The target is a bacterial four-helix bundle protein, and the binder is a 112-residue nanobody. The binding site is a helical surface where nonpolar side chains lie among charged and polar ones. All structures and binding effects described here come from computation, and none has been measured.

Target sequence: MDKRTFSFESLDAYRVARRLVCEVYELQKRFPVEERYALCDQIRRAVISVTSNIAEGSGRKSYKEKIHFIEISFGSLTETFSQLINAQDLGYLSENDVENIRPLFNHVAALLSNLKKRYERESSKP

Starting nanobody: EVQLVESGGGLVQAGGSLRLSCVASGIAISKLNLAWYRQPPGNERDWVATIIHSTLYYADSVKGRFTVSRDNAKNTLYLQMNSLEPEDTATYYCWDIDRNIWGQGTLVTVSS

A model of the two together, with the target as the first chain:
Amino acid sequence: MDKRTFSFESLDAYRVARRLVCEVYELQKRFPVEERYALCDQIRRAVISVTSNIAEGSGRKSYKEKIHFIEISFGSLTETFSQLINAQDLGYLSENDVENIRPLFNHVAALLSNLKKRYERESSKP
Amino acid sequence: EVQLVESGGGLVQAGGSLRLSCVASGIAISKLNLAWYRQPPGNERDWVATIIHSTLYYADSVKGRFTVSRDNAKNTLYLQMNSLEPEDTATYYCWDIDRNIWGQGTLVTVSS
Repeated sequence: MDKRTFSFESLDAYRVARRLVCEVYELQKRFPVEERYALCDQIRRAVISVTSNIAEGSGRKSYKEKIHFIEISFGSLTETFSQLINAQDLGYLSENDVENIRPLFNHVAALLSNLKKRYERESSKP
Repeated sequence: EVQLVESGGGLVQAGGSLRLSCVASGIAISKLNLAWYRQPPGNERDWVATIIHSTLYYADSVKGRFTVSRDNAKNTLYLQMNSLEPEDTATYYCWDIDRNIWGQGTLVTVSS
């Protein structure tokens, strides 16, 4: 039986970003308990914001607002990756841990860029 | 210059299997981060699967039915498609994520 779905659920950027959320949640489990309400909390909020801002933009009427939320999503993506580098520097993650997930971040970044370009093209239609 | 050429598409009965190939040239395929996309007739391209280094990601609609593999000696990425359904009818594309290079596509038609 088909369920009614929101339009953002079919966006490739959203679908792959959901995978990214799961992977980051697995990595932050390795952080020490002292970080539970510090780095763990921050990185969970940042990576959730990647998907949340894609969804928010999809519901906006103007393409200018849609593009703005995609830019915020991209900012949350880079913030999340910076926090993984912090975790590596603090000894919570190995260099391999960070390098193994980097291409998934690159995949989401490319999909966000493509979505932004699509909105830019649609906003300039005569 | 990196080029991607897909092949292996064709007509297949529902429930059948088909293996698509994406041959890379200009660089070793082990250095590429690649995705499979498909475009059903009259629709936008949908993500199918991605290989990043040796990690595989699949769209929910194909998980358990489709498998990606890579043959470095033949410089080829494969998409093994099992338990095909009419909804899998589409032109299938290989995509180099980092260089934004697409192949020409190969048509898969699944008849009921």

Residues are numbered sequentially along each chain, not by an antibody scheme. At the start, the nanobody's CDR2 lies against the target's Arg19, Pro103, Leu104 and His107, while framework Trp47 packs against the target's Asp12, Val16 and His107. Every edit is to the nanobody, and each variant is compared with the reference, the best design up to that point.

Tyr58Leu replaces a CDR2 residue that makes a backbone hydrogen bond to the target's Arg19. The variant ranks worse. It has no reliable bound pose, so the cause is unclear; leucine could in principle make the same backbone bond.

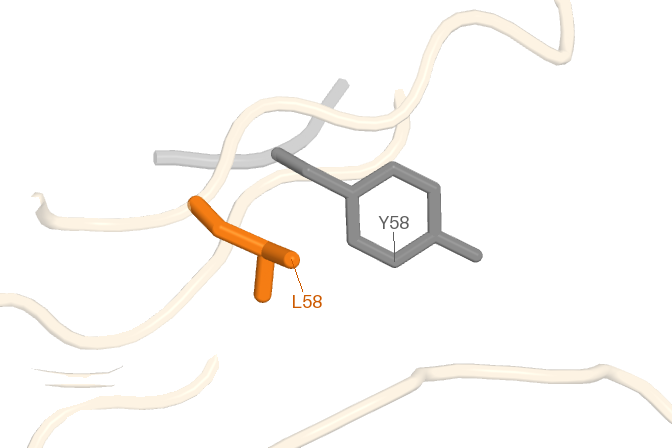
Tyr58Leu, with no target residue near enough to draw; close-ups show the old side chain in gray, the new one in orange and target residues in blue. Here and below, any dashes link polar atoms that lie close in one sampled model; some don't hold up in repeat predictions, and the text doesn't count them.

Tyr57Phe removes the hydroxyl from a CDR2 ring that rests on the target's Leu104. This edit is expected to enhance affinity greatly, and the variant becomes the reference. Phe57 packs against Val16 and Arg19 as well as Leu104, and the nanobody's Tyr58 and Asp60 gain backbone hydrogen bonds to the target's Arg15 and Asp12, respectively. Burying a hydroxyl without a partner is costly, so the plain ring probably settles more easily among these nonpolar groups, which include the hydrocarbon stem of the arginine.

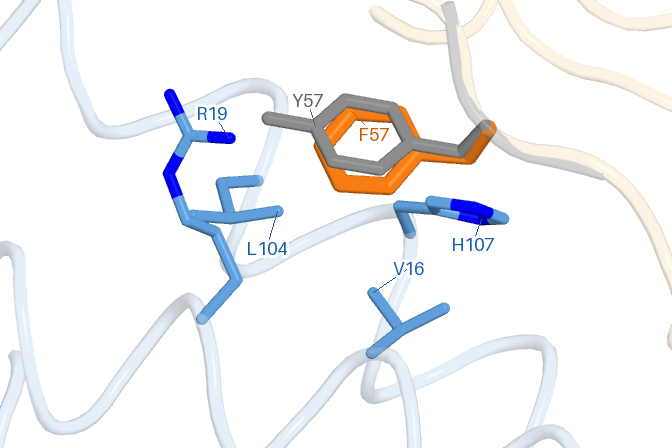
Tyr57Phe with the target's Val16, Arg19, Leu104 and His107.

Ser30Gly strips the side chain from a CDR1 residue with no stable target contact. The ranking is essentially unchanged. Glycine makes no contact either, suggesting that the serine contributes little, and the reference stays.

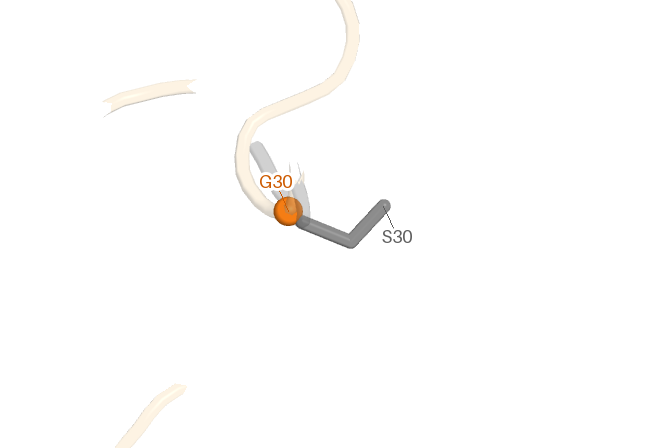
Ser30Gly, with no target residue close enough to show.

Thr55Ser takes a methyl group from a CDR2 residue that only grazes the target's Arg19. The variant ranks far worse. Ser55 has no lasting contact, and the nanobody's Asp60 trades its backbone hydrogen bond to Asp12 for a salt bridge with Arg15. So faint a touch hardly explains the penalty; threonine's branched side chain may help shape the loop.

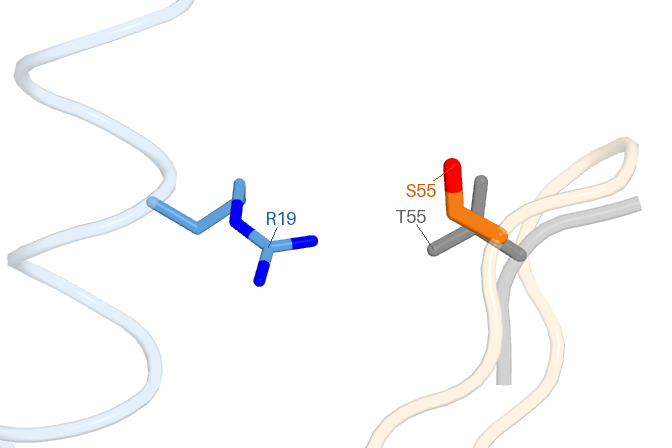
Thr55Ser beside the target's Arg19.

His53Arg lengthens a CDR2 side chain that hydrogen-bonds to the backbone of the target's Asn100. Affinity is predicted to fall. Arginine keeps the bond and adds packing against Asn100, so the contacts do not account for the result. Immobilizing a long, flexible side chain may cost more than it returns.

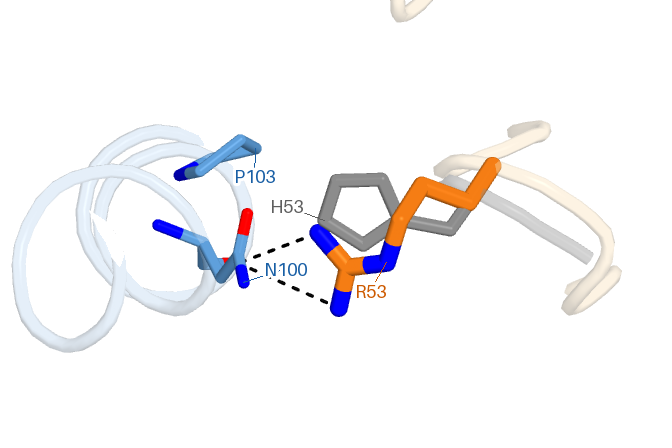
His53Arg with the target's Asn100 and Pro103.

Phe57Ile puts a branched aliphatic side chain in place of the ring that spans the target's Val16, Arg19 and Leu104. It ranks worse than the reference. Isoleucine packs only against Arg19, and the nanobody's Asp60 again swaps its Asp12 bond for an Arg15 salt bridge. Being hydrophobic is apparently not enough without the ring's reach.

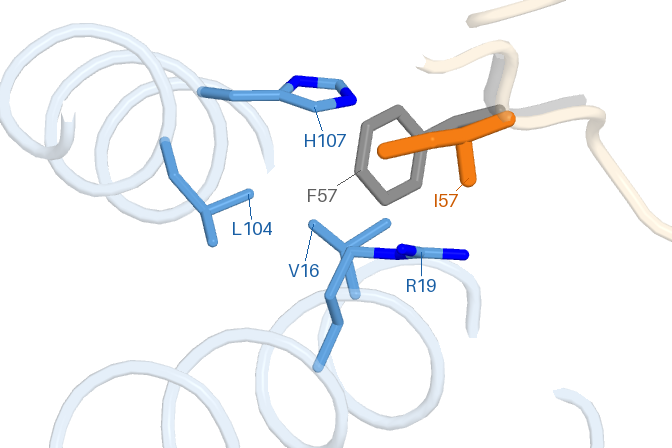
Phe57Ile among the target's Val16, Arg19, Leu104 and His107.

Ala59Tyr introduces a large ring in CDR2, where alanine just brushes the target's Asp12 and Arg15. A large loss of affinity is expected. No dependable pose emerges, though a plausible reading is that there is too little room for the ring.

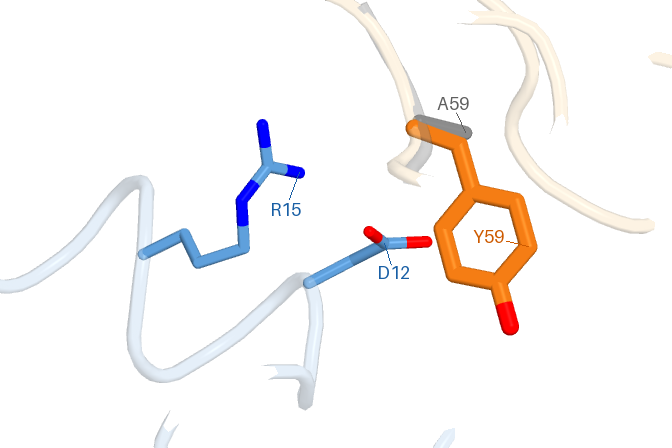
Ala59Tyr near the target's Asp12 and Arg15.

Asn33Val makes a CDR1 residue that packs against the target's Pro103 nonpolar and branched. The variant ranks far worse, and its placement on the target is uncertain. Valine might seem a natural partner for proline, but branching so near the backbone may crowd this spot.

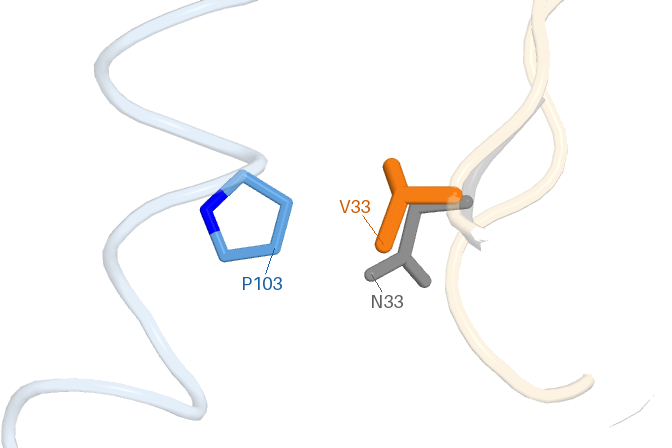
Asn33Val next to the target's Pro103.

Asn33Ser shortens the same Pro103 neighbor while keeping it polar. This variant ranks better and becomes the reference, carrying Phe57 with it. Ser33 still packs against Pro103, and three other nanobody residues gain packing: His53 against Asn100, Ile97 against Pro103 and Asp98 against Arg102. A smaller side chain with no branch probably lets the surrounding loops approach the helix more closely.

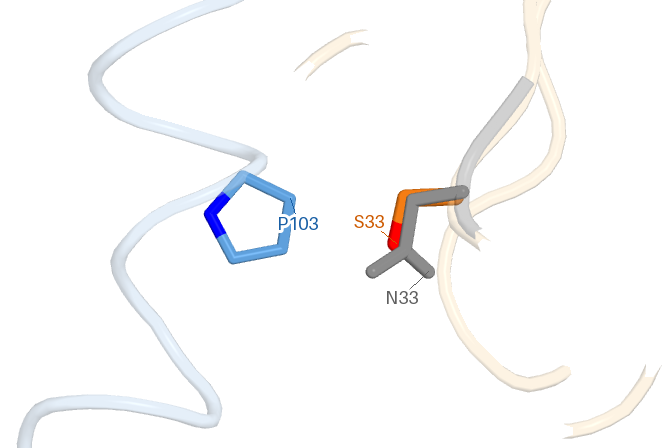
Asn33Ser next to the target's Pro103.

Lys31Arg exchanges one positive side chain for another at a CDR1 position with no steady hold on the target. Predicted affinity stays about the same, and the edit is not kept. Arginine finds no partner either. Framework Glu44 stops packing against the target's Arg121, apparently at little cost.

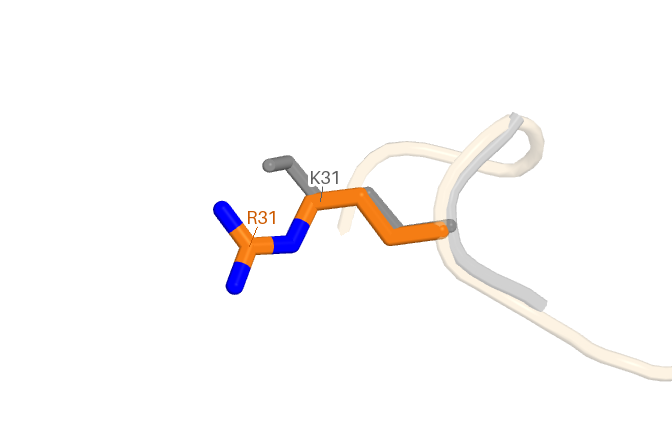
Lys31Arg, with no target residue within drawing range.

Ile52Gly deletes a CDR2 side chain that packs against the target's Pro103, Leu104 and His107. The variant falls far below the reference in rank. Glycine barely reaches Pro103, and the nanobody shifts. Its Tyr37 now packs against and hydrogen-bonds to His107, and its Asp46 forms a salt bridge with Arg15, but Ser33, Glu44 and Trp47 lose their packing against Pro103, Arg121 and Leu111, respectively. Isoleucine seems to be a hydrophobic anchor that the new contacts cannot replace.

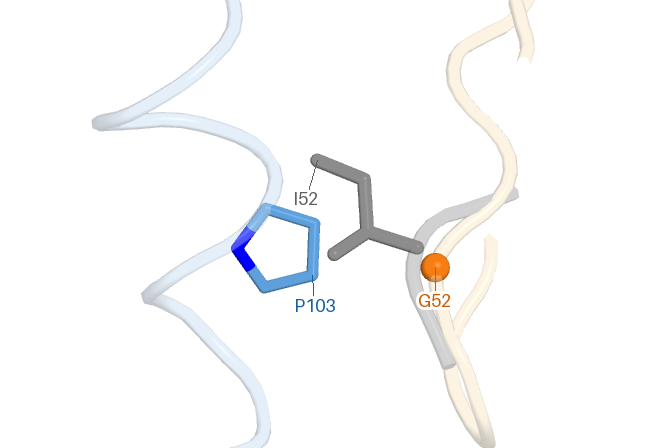
Ile52Gly with the target's Pro103.

Ser54Asn enlarges a polar CDR2 residue that has no persistent target contact. The two designs rank about equally, so the reference stands. Asparagine also stays clear of the target, and probably sits in solvent as comfortably as serine.

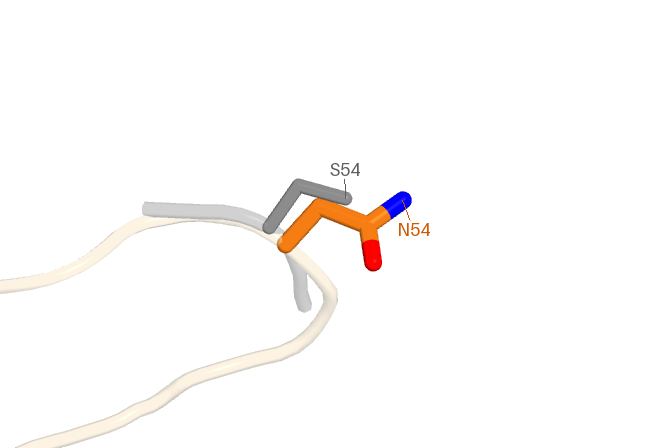
Ser54Asn, with no target residue near enough to appear.

Leu32His puts a polar ring at a CDR1 position that makes no regular contact with the target. The edit is expected to reduce affinity sharply. Histidine makes none either, yet Asp98 in CDR3 loses its packing against the target's Arg102 and Pro103. Leucine may support the loops from within the nanobody, which would let it matter without touching the target.

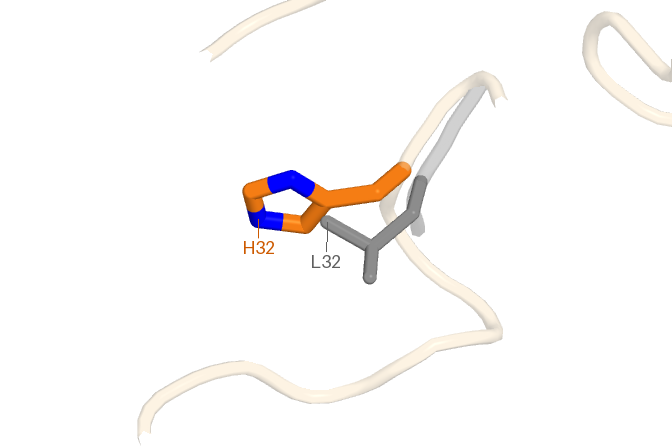
Leu32His, with no target residue close enough to draw.

His53Arg is now tried on the reference containing Ser33, where histidine both packs against the target's Asn100 and hydrogen-bonds to its backbone. Here it ranks far worse. Arginine preserves both contacts, but the nanobody's Ile97 and Asp98 lose the packing against Pro103 and Arg102 that came with Ser33. The longer side chain may disturb that closer fit, which could explain why the penalty is larger than before.

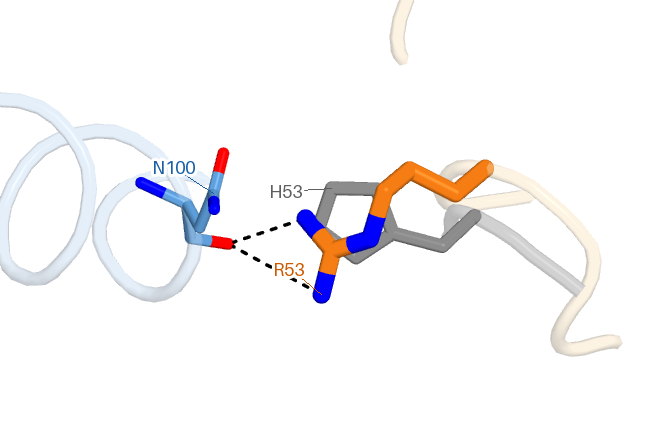
His53Arg beside the target's Asn100.

Tyr58Pro alters a residue whose backbone now hydrogen-bonds to the target's Arg15. Predicted affinity drops steeply, and no trustworthy pose is found. Proline lacks an amide hydrogen and restricts backbone angles, so it may distort the segment bearing Phe57 and Asp60.

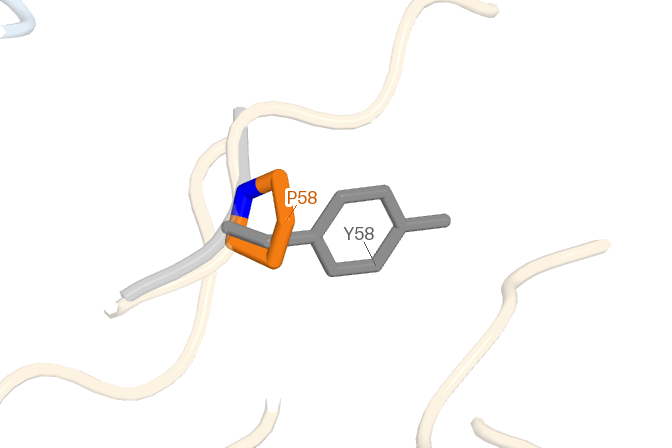
Tyr58Pro, with no target residue in drawing range.

Ala59His places an imidazole ring where alanine lightly touches the target's Asp12 and Arg15. The variant ranks worse. His59 hydrogen-bonds to Asp12, and the nanobody's Lys63 no longer sits near the like-charged Arg15, both seemingly helpful changes. However, Asp60 loses its backbone bond to Asp12. Together with the tyrosine result, this suggests that bulk at position 59 upsets the local fit.

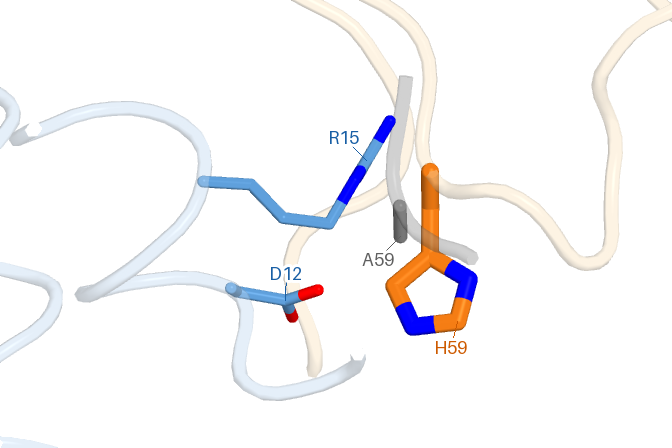
Ala59His with the target's Asp12 and Arg15.

Tyr58Asp brings a negative charge to the residue whose backbone bonds to the target's Arg15. The ranking barely moves, and the reference is retained. Aspartate keeps the backbone bond and adds a salt bridge with Arg15, whose benefit may be offset by the cost of shedding water. The tyrosine ring thus appears dispensable, although the leucine and proline variants show that not every replacement is tolerated.

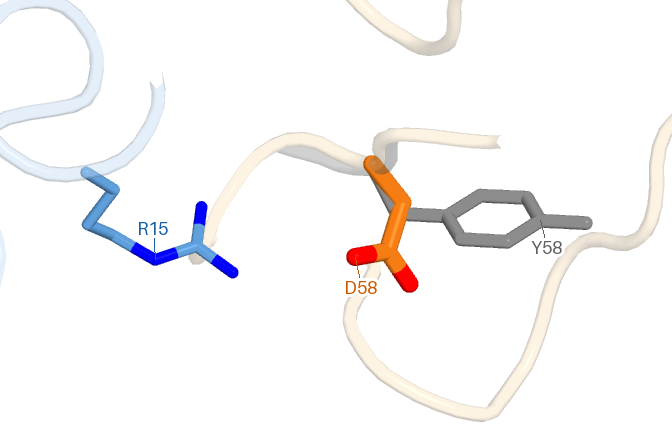
Tyr58Asp beside the target's Arg15.

Phe57Val substitutes a small branched side chain for the ring lying across the target's Val16, Arg19 and Leu104. It is expected to reduce affinity greatly. Valine retains only the Arg19 contact, while the nanobody's Asp60 loses its backbone bond to Asp12 and Asp98 its packing against Arg102. Like isoleucine, valine seems too short to bridge the patch.

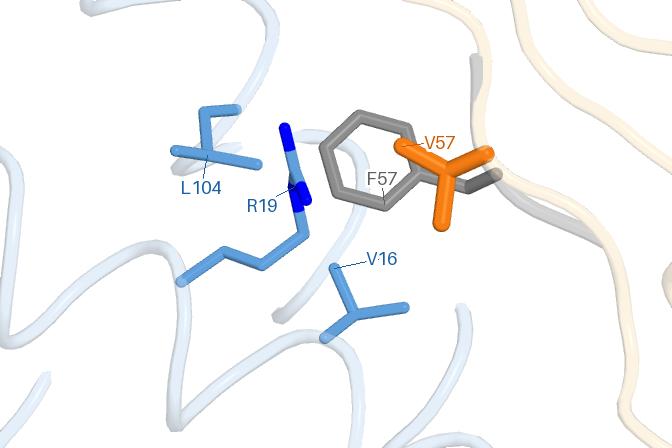
Phe57Val with the target's Val16, Arg19 and Leu104.

The best design overall carries Tyr57Phe and Asn33Ser. It ranks far better than the starting nanobody, and its interface is predicted with confidence.

Final nanobody: EVQLVESGGGLVQAGGSLRLSCVASGIAISKLSLAWYRQPPGNERDWVATIIHSTLFYADSVKGRFTVSRDNAKNTLYLQMNSLEPEDTATYYCWDIDRNIWGQGTLVTVSS

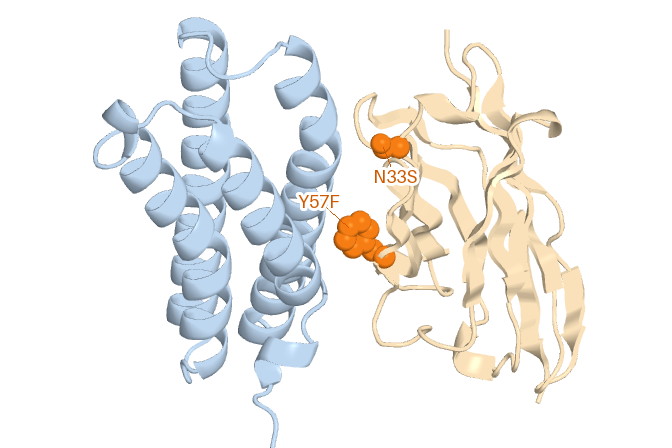
The whole final complex, with the target in pale blue, the nanobody in pale orange and the side chains that differ from the start as orange spheres.

For this target, the predictions favor a closely fitted hydrophobic center. The nanobody does best with an aromatic ring lacking a hydroxyl at position 57, across the target's Val16, Arg19 and Leu104, and a substantial nonpolar side chain at 52, against Pro103, Leu104 and His107. Its Trp47, Thr50, Trp95, Ile97 and Asp98 extend the interface, and Glu44 forms a salt bridge with the target's Arg121, though none of these was edited.

Around that center, the preferred nanobody residues are compact: serine at 33 beside the target's Pro103, histidine at 53 by Asn100, and alanine at 59. Leu32 and Thr55 are worth keeping despite little or no direct contact, as are the backbone bonds from positions 58 and 60 to the target's Arg15 and Asp12. Positions 30, 31 and 54 tolerate the modest edits tried. The predictions argue against valine at 33, glycine at 52, arginine at 53, branched aliphatic residues at 57, leucine or proline at 58 and rings at 59, and they give little reason to add a salt bridge or hydrogen bond for its own sake.